Designing a minibinder against a bacterial phosphohistidine phosphatase

Target, bacterial phosphohistidine phosphatase: MKKLYIIRHAKSSWKDLALSDFDRPLNRRGKSNALFMGELLAQKGIKPDIIVSSPAKRAFETSNTIAKALDYSIQRIVYKMEIYEASVSALFDIIASVDNQDQSLFLIGHNPSLNLLLERLVPSNTIENIVTAGIVELELNISKWRDISPRTTRLVSFEYPKKHLEIYTQVA

Starting binder: SELEKAKEAVEKMTKEEIKEVIEENAEKYGIDLDDFNVDEYLTEADLKEDFIELAEPLEGILEELASR

Predicted structure:
């Protein structure tokens, strides 16, 4: 049984117009939300065996904040440029290459590819968009990462910062 | 000030008006609409706070908002 956590980077900053897109950092809300989500994972007892992240600044800062909250060594984070502006196919290739000894994977990336990845794995899902700092937990009934498929995937949960502050927006 | 006028204007704007301003300026400033998506905000207050933060360094947007 393997666990895949699909994680979208937190909210980025537009304060410095000279920065390239790759170098845009988190804004103040993004930093606060990344910390909150890392602490939420810690409270739930969720720990990664491996963190694989886009090296773009906003994803780098998100992954480092979450890692620190989980007492995961930031030197062990694996950065893959392929996640930056990824196709969904590139994301599957990255997942397939994870060591089979690793049972839980955190994958930190960008939309639209993360939305497409979720749609491919759980076509029946009701998550229309993985918001910034959003975390989707998938349970995979597989022994090898390369065997990832919709048939063996179950959506466990979707966590995001506003879920814990917005009680009444869910009333029909 | 220009910023104060812009903040007052944003307080009166709807989500759709904010979306329109962002979309009209996305190419000029390289705003990735997936990174700033008005539909990701569950409250208008949070949207307006982040929209002001976006607009503050973007002279064209700030001037447009302040001119209301």
């Amino acid at each position: 049984m393997k666990k895949l956590y699909i994680i979208r980077h937190a909210k980025s900053s537009w304060k410095d117009l000279a920065l390239s897109d790759f170098d845009r950092p988190l804004n103040r809300r993004g930093k606060s939300n990344a910390l909150f989500m890392g602490e939420l994972l810690a409270q739930k007892g969720i720990k990664p065996d491996i963190i694989v992240s886009s090296p773009a600044k906003r994803a780098f800062e998100t992954s480092n904040t979450i890692a620190k909250a989980l007492d995961y060594s930031i030197q062990r984070i694996v950065y893959k440029m392929e996640i930056y502006e990824a196709s969904v196919s590139a994301l599957f290739d990255i997942i397939a290459s994870v060591d089979n000894q690793d049972q839980s994977l955190f994958l930190i990336g960008h939309n639209p590819s993360l939305n497409l990845l979720l749609e491919r794995l759980v076509p029946s899902n009701t998550i229309e968009n993985i918001v910034t700092a959003g975390i989707v937990e998938l349970e995979l009934n597989i022994s090898k990462w390369r065997d990832i498929s919709p048939r063996t995937t179950r959506l466990v949960s979707f966590e995001y910062p506003k879920k814990h502050l917005e009680i009444y927006t869910q009333v029909a | 000030s220009e910023l104060e006028k812009a903040k007052e204007a944003v307080e009166k704007m709807t989500k759709e008006e904010i979306k329109e301003v962002i979309e009209e300026n996305a190419e000029k400033y390289g705003i990735d609409l997936d990174d700033f998506n008005v539909d990701e905000y569950l409250t208008e207050a949070d949207l307006k706070e982040d929209f002001i933060e976006l607009a503050e360094p973007l002279e064209g947007i700030l001037e447009e908002l302040a001119s209301r």

All structures and outcomes here came from computation, and none was measured.

1. Against the target, the E40M mutant was predicted to perform worse than the starting design, which remained the template (the best design so far). The substitution replaced an acidic loop side chain with a hydrophobic one, but neither design was placed reliably enough for contacts to explain the loss.

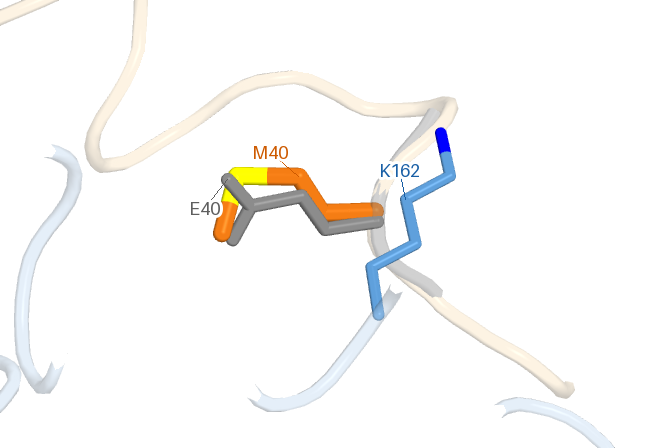
E40M near target Lys162, with the old binder overlaid on the new pose, the old side chain gray, the new one orange and the target residue blue. Only one of the repeated predictions is pictured each time, with dashes for its possible hydrogen bonds; a bond that most other predictions lack is treated as absent in the text.

2. Introduced into the binder, E53Y and L58F gave a lower predicted affinity. They put aromatic rings in helix 3 and the following loop, yet the binding mode stayed uncertain, and neither was kept.

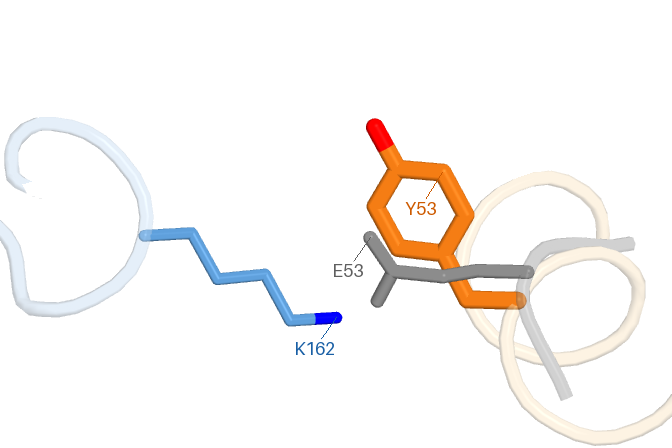
E53Y near target Lys162, with the old binder overlaid on the new pose.

3. With T43G, predicted binding weakened. Glycine may have loosened the binder's loop, although there was no dependable complex in which to check this.

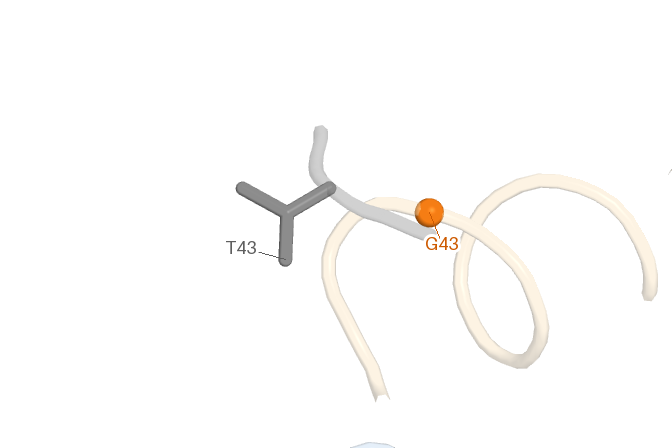
T43G, with the old binder overlaid on the new pose.

4. The V38E mutant was predicted to outperform the template. A credible complex emerged, with the backbone of binder loop residue Glu38 hydrogen-bonded to target Lys162. That bond did not require a glutamate side chain, so the benefit may have come from negative charge near a basic surface. V38E was carried forward.

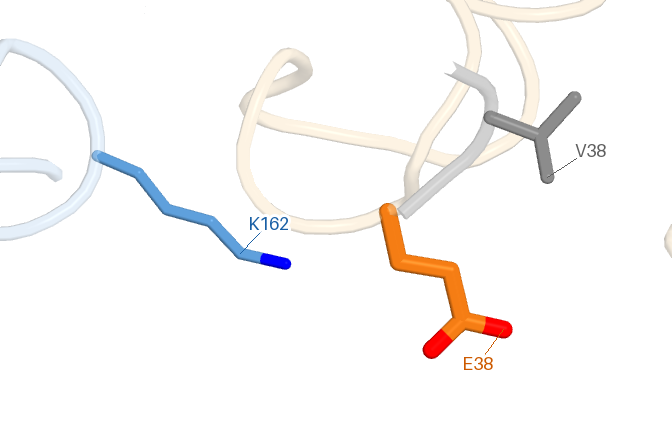
V38E near target Lys162, with the old binder overlaid on the new pose.

5. Together, G30R and D46E compromised the computed affinity. In the template, loop residue Gly30 grazed target Trp14, and Asp46 of helix 3 rested against target Arg29. The mutant could not be placed with confidence. Added positive charge, lost glycine flexibility or the longer acid could each have been responsible.

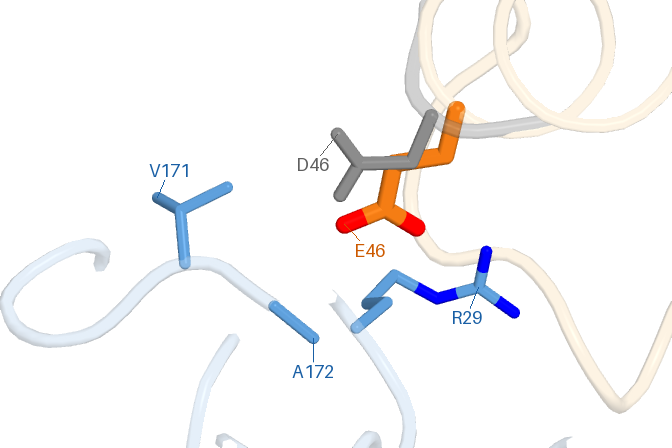
D46E with target Arg29, Val171 and Ala172.

6. With F36Y and L58F, modelled binding improved. Binder Phe36 had only brushed target Lys11, whereas tyrosine lay against it. Binder Leu58 had contacted target Leu17, and phenylalanine reached Trp14 as well. Fuller packing at these loop positions apparently outweighed a lost salt bridge between binder Glu40 and target Lys11. Both substitutions were kept, including the L58F previously rejected alongside E53Y.

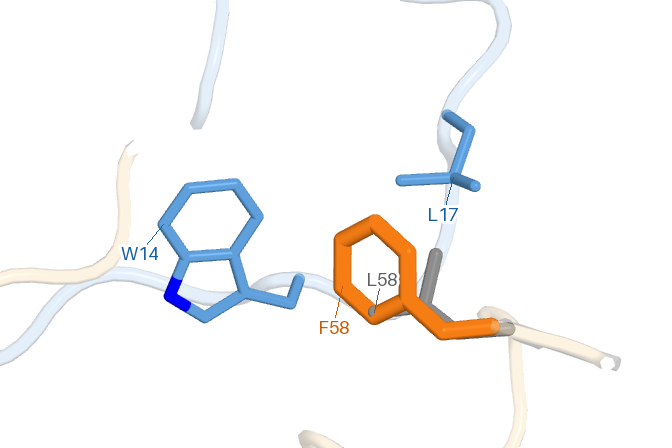
L58F with target Trp14 and Leu17.

7. Against the target, the mutant carrying L33P and D35E was predicted to perform better, and it became the template. Binder loop position 33 made no lasting contact in either form. Binder Glu35 retained the aspartate's salt bridge to target Arg8 and backbone hydrogen bond to Lys11, while also reaching Thr132. Binder Asp32 and Asp34 gained salt bridges to Arg8, and binder Ile31 met target Trp14. Proline may have organized this acidic loop as glutamate extended its reach, but their effects were not separated.

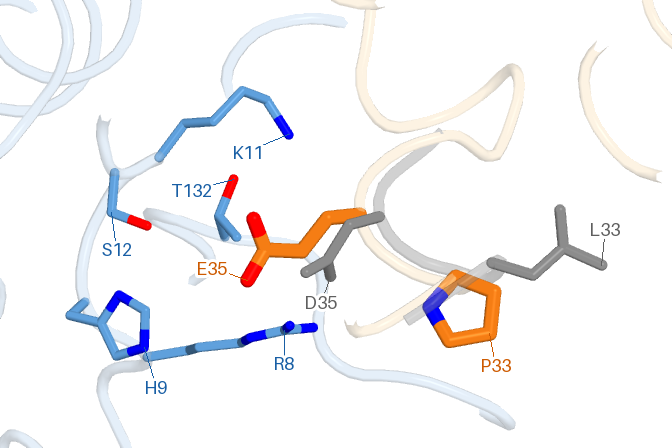
D35E and L33P with target Arg8, His9, Lys11, Ser12 and Thr132.

8. Introduced together, Y29R and D50E sharply reduced predicted affinity. Binder Tyr29, in helix 2, had skimmed target Trp14, while Asp50, in helix 3, had formed a salt bridge with target Arg29. No reliable complex remained. Arginine may have been repelled by the basic site, or glutamate may have been too long for the existing pairing.

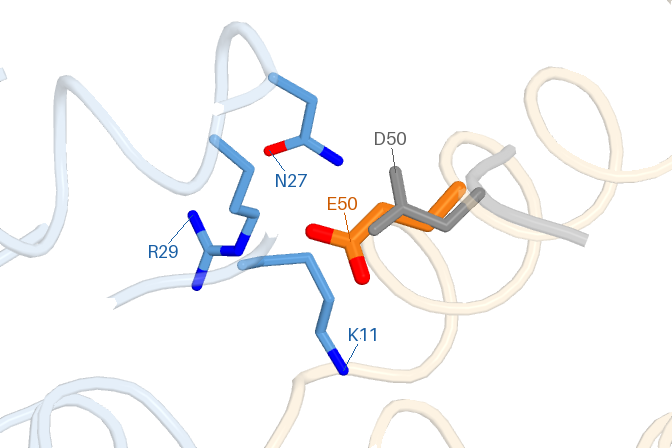
D50E with target Lys11, Asn27 and Arg29.

9. With Y36H, predicted binding weakened greatly. In this template, binder Tyr36 made only glancing contact with target Trp14, as did histidine. The differences lay elsewhere: binder Glu35 lost its salt bridge to target Arg8 while gaining a hydrogen bond to Ser12, and binder Tyr41 lost its hydrogen bond to target Lys11. The larger ring may therefore have helped position the loop.

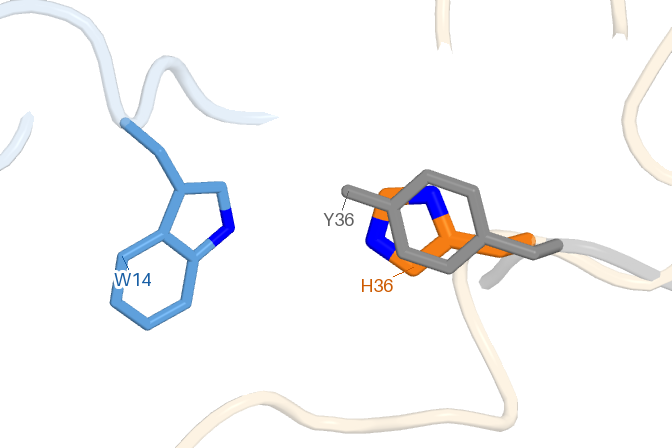
Y36H with target Trp14.

10. The mutant combining D39N and E53R was predicted to perform far worse than the template. Binder loop residue Asp39 had lain against target Val131, and Glu53 of helix 3 had hydrogen-bonded to target Asn27. The mutant's placement was uncertain. Removing two acids and adding a base probably suited this arginine- and lysine-rich site poorly.

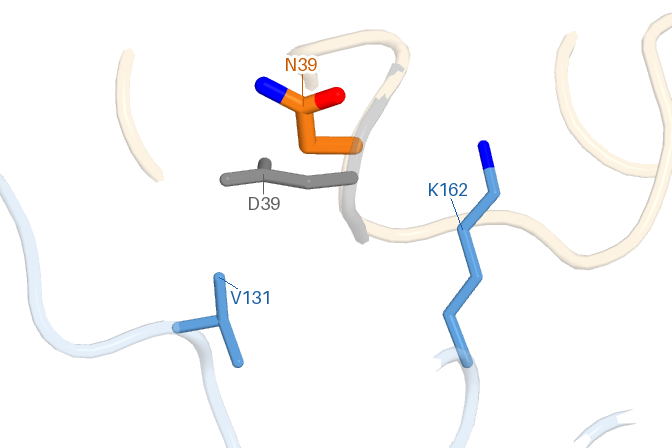
D39N near target Val131 and Lys162, with the mutant overlaid on the template's pose.

11. In the binder, E53R and P57E gave a much lower computed affinity. These helix 3 positions had supplied the hydrogen bond to target Asn27 and a nonpolar contact with target Leu17, respectively. The binding mode became unclear, suggesting that a new acid beside a hydrophobic patch could not offset the charge reversal, and may have done harm itself.

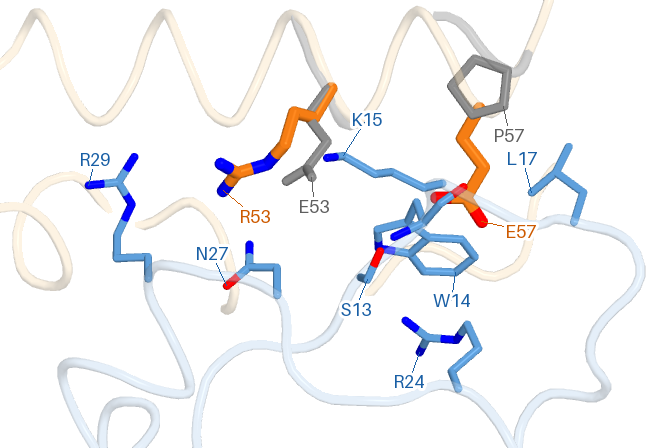
E53R and P57E near target Trp14, Lys15, Leu17 and Asn27, with the mutant overlaid on the template's pose.

12. With E53P, modelled binding fell steeply. Proline lost the hydrogen bond to target Asn27 and made no persistent contact. Binder Tyr41 gained a backbone hydrogen bond to target Lys162 but lost its bond to Lys11, while binder Glu35 and Leu42 lost their links to target Arg8 and Tyr168. Lacking an amide hydrogen, proline may have distorted helix 3 and shifted the wider interface.

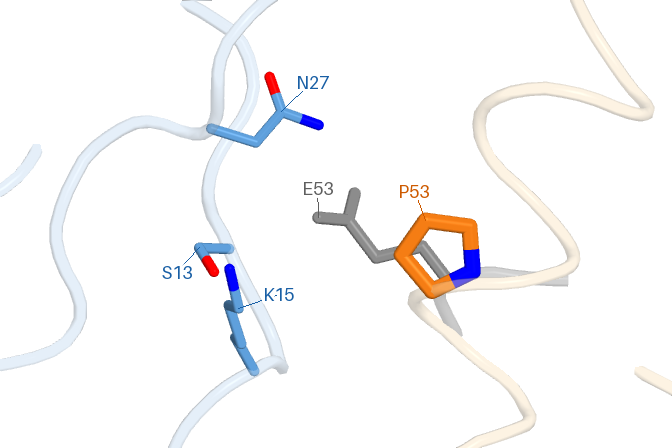
E53P with target Ser13, Lys15 and Asn27.

13. Against the target, the mutant with I31M and L54K fared far worse in the prediction. Both original binder residues had contacted target Trp14. Met31, in the loop, no longer did so steadily, while Lys54, in helix 3, still did. Binder Asp32, Asp34 and Glu35 all lost their salt bridges to target Arg8. Lysine may have been a poorer partner for the ring than leucine, though either substitution could have displaced the loop.

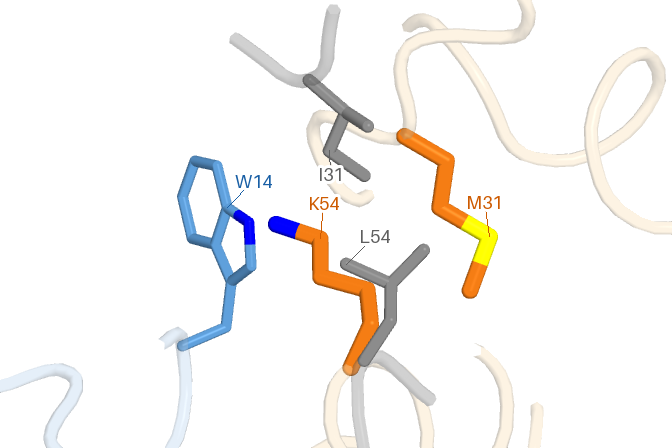
L54K and I31M with target Trp14.

14. Introduced alone, P57A improved predicted affinity. Proline had touched target Leu17, and alanine contacted both Leu17 and Trp14. Target Lys11 gained a salt bridge from binder Glu35, replacing a backbone hydrogen bond, and also a hydrogen bond with binder Tyr36. Binder Ile31 left Trp14, and binder Asp34 lost its bridge to target Arg8. Small, helix-friendly alanine perhaps let the end of helix 3 settle against the hydrophobic patch. P57A joined the template.

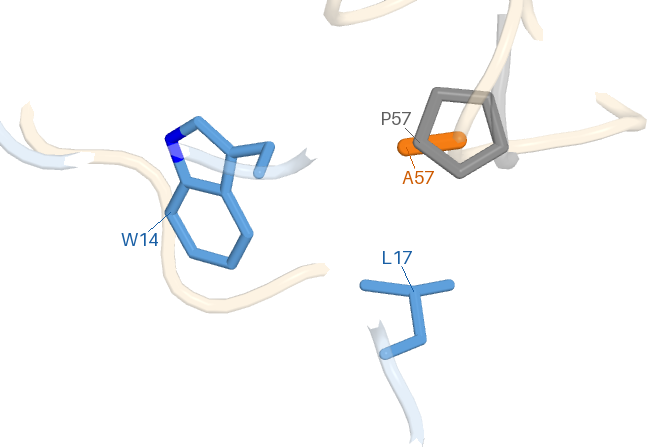
P57A with target Trp14 and Leu17.

15. With L42M and D50K, predicted binding weakened severely. Binder loop residue Leu42 had nestled against target Lys162, Leu165 and Tyr168, while binder Asp50 had engaged target Asn27 and Arg29. The mutant had no trustworthy placement. Repulsion between the new lysine and Arg29 was a plausible cause, but methionine was not tested alone.

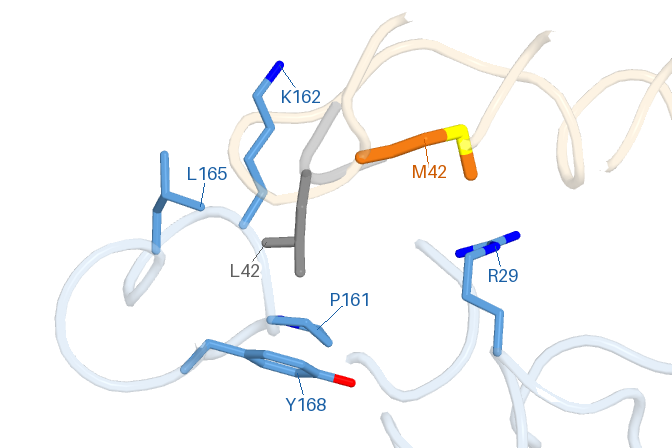
L42M near target Lys162, Leu165 and Tyr168, with the mutant overlaid on the template's pose.

16. The mutant bearing L42F and D46L was predicted to perform far below the template. Binder Phe42 kept leucine's partners and added target Pro161, and binder Leu46 still touched target Arg29, now without a complementary charge. Binder Asp34 regained its bridge to target Arg8, but binder Glu35 and Tyr36 lost contacts with target Lys11. The extra bulk or the missing acid may have shifted the loop.

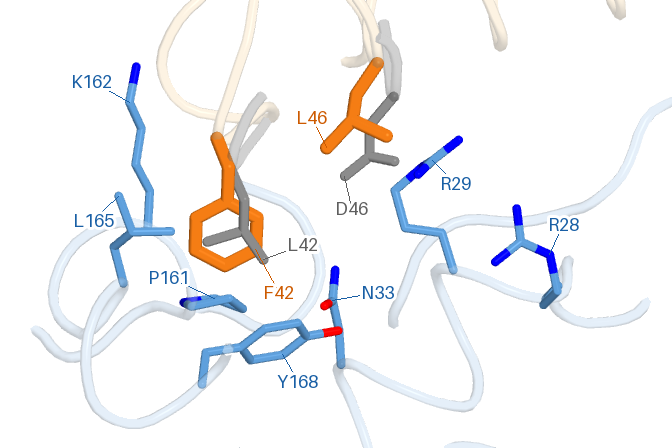
L42F and D46L with target Arg29, Pro161, Lys162, Leu165 and Tyr168.

17. On its own, L42D greatly compromised computed affinity. Of leucine's target partners, aspartate retained only Leu165. Polar contacts also rearranged: target Lys11 bonded with binder Tyr41 and Asp50 instead of Glu35 and Tyr36, and binder Glu40 lost its backbone hydrogen bond to target Arg29. Even on this basic target, a short acid seemed unable to replace a hydrophobic anchor.

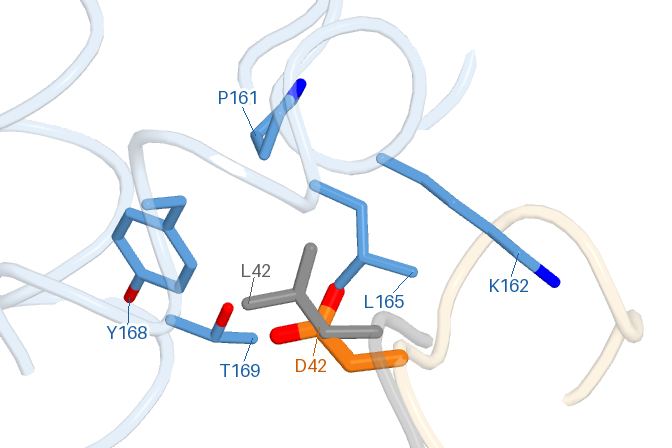
L42D with target Pro161, Lys162, Leu165 and Tyr168.

18. With E40M and F58M, modelled binding weakened sharply. Binder Met40 still lay against target Val131 and Thr132 but lacked glutamate's hydrogen bonds to Thr132 and Arg29. Binder Met58 preserved the contacts with target Trp14 and Leu17. Elsewhere, binder Glu35 parted from target Arg8 and Thr132. The lost polar bonds pointed toward E40M, although F58M could have contributed.

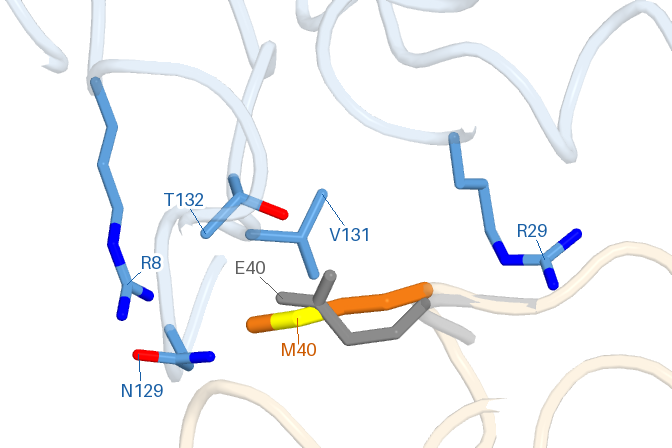
E40M with target Arg8, Arg29, Asn129, Val131 and Thr132.

The best design was mutant 14, which carried L33P, D35E, F36Y, V38E, P57A and L58F. It had a confidently modelled interface and was predicted to bind far better than the start.

Final binder: SELEKAKEAVEKMTKEEIKEVIEENAEKYGIDPDEYNEDEYLTEADLKEDFIELAEAFEGILEELASR

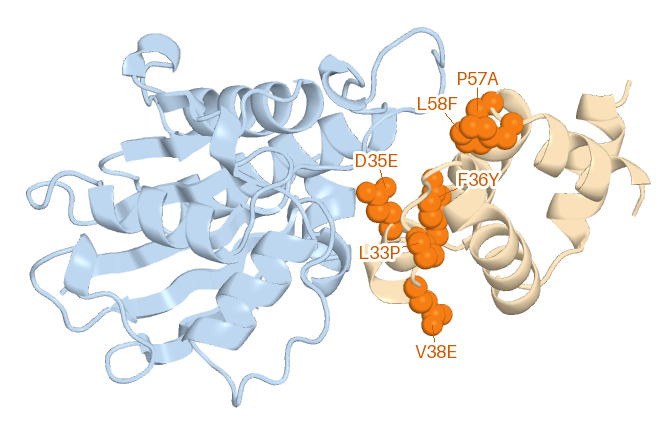
The final complex, with the target pale blue, the binder pale orange and the side chains that differ from the start as orange spheres.

Overall, the predictions favored an acidic binder with hydrophobic anchors at two sites. In the binder's long loop, Asp32 and Glu35 paired with target Arg8, Glu35 and Tyr36 held target Lys11, and Glu40 hydrogen-bonded to target Thr132. Binder Glu38, beside target Lys162, was beneficial as a single substitution. Binder Tyr41, Asp46 and Asp50 gathered around target Arg29, binder Glu49 paired with target Arg28, and binder Glu53 bonded to the target loop from Ser13 to Lys15.

For the anchors, the predictions favored leucine at binder position 42, against target Lys162, Leu165 and Tyr168, and a nonpolar cluster of binder Leu54, small Ala57 and aromatic Phe58 over target Trp14 and Leu17. They disfavored histidine at binder position 36, aspartate at 42 and proline at 53. Every mutant that added arginine or lysine also fared worse, although each carried a second substitution, so the case against positive charge remained an inference.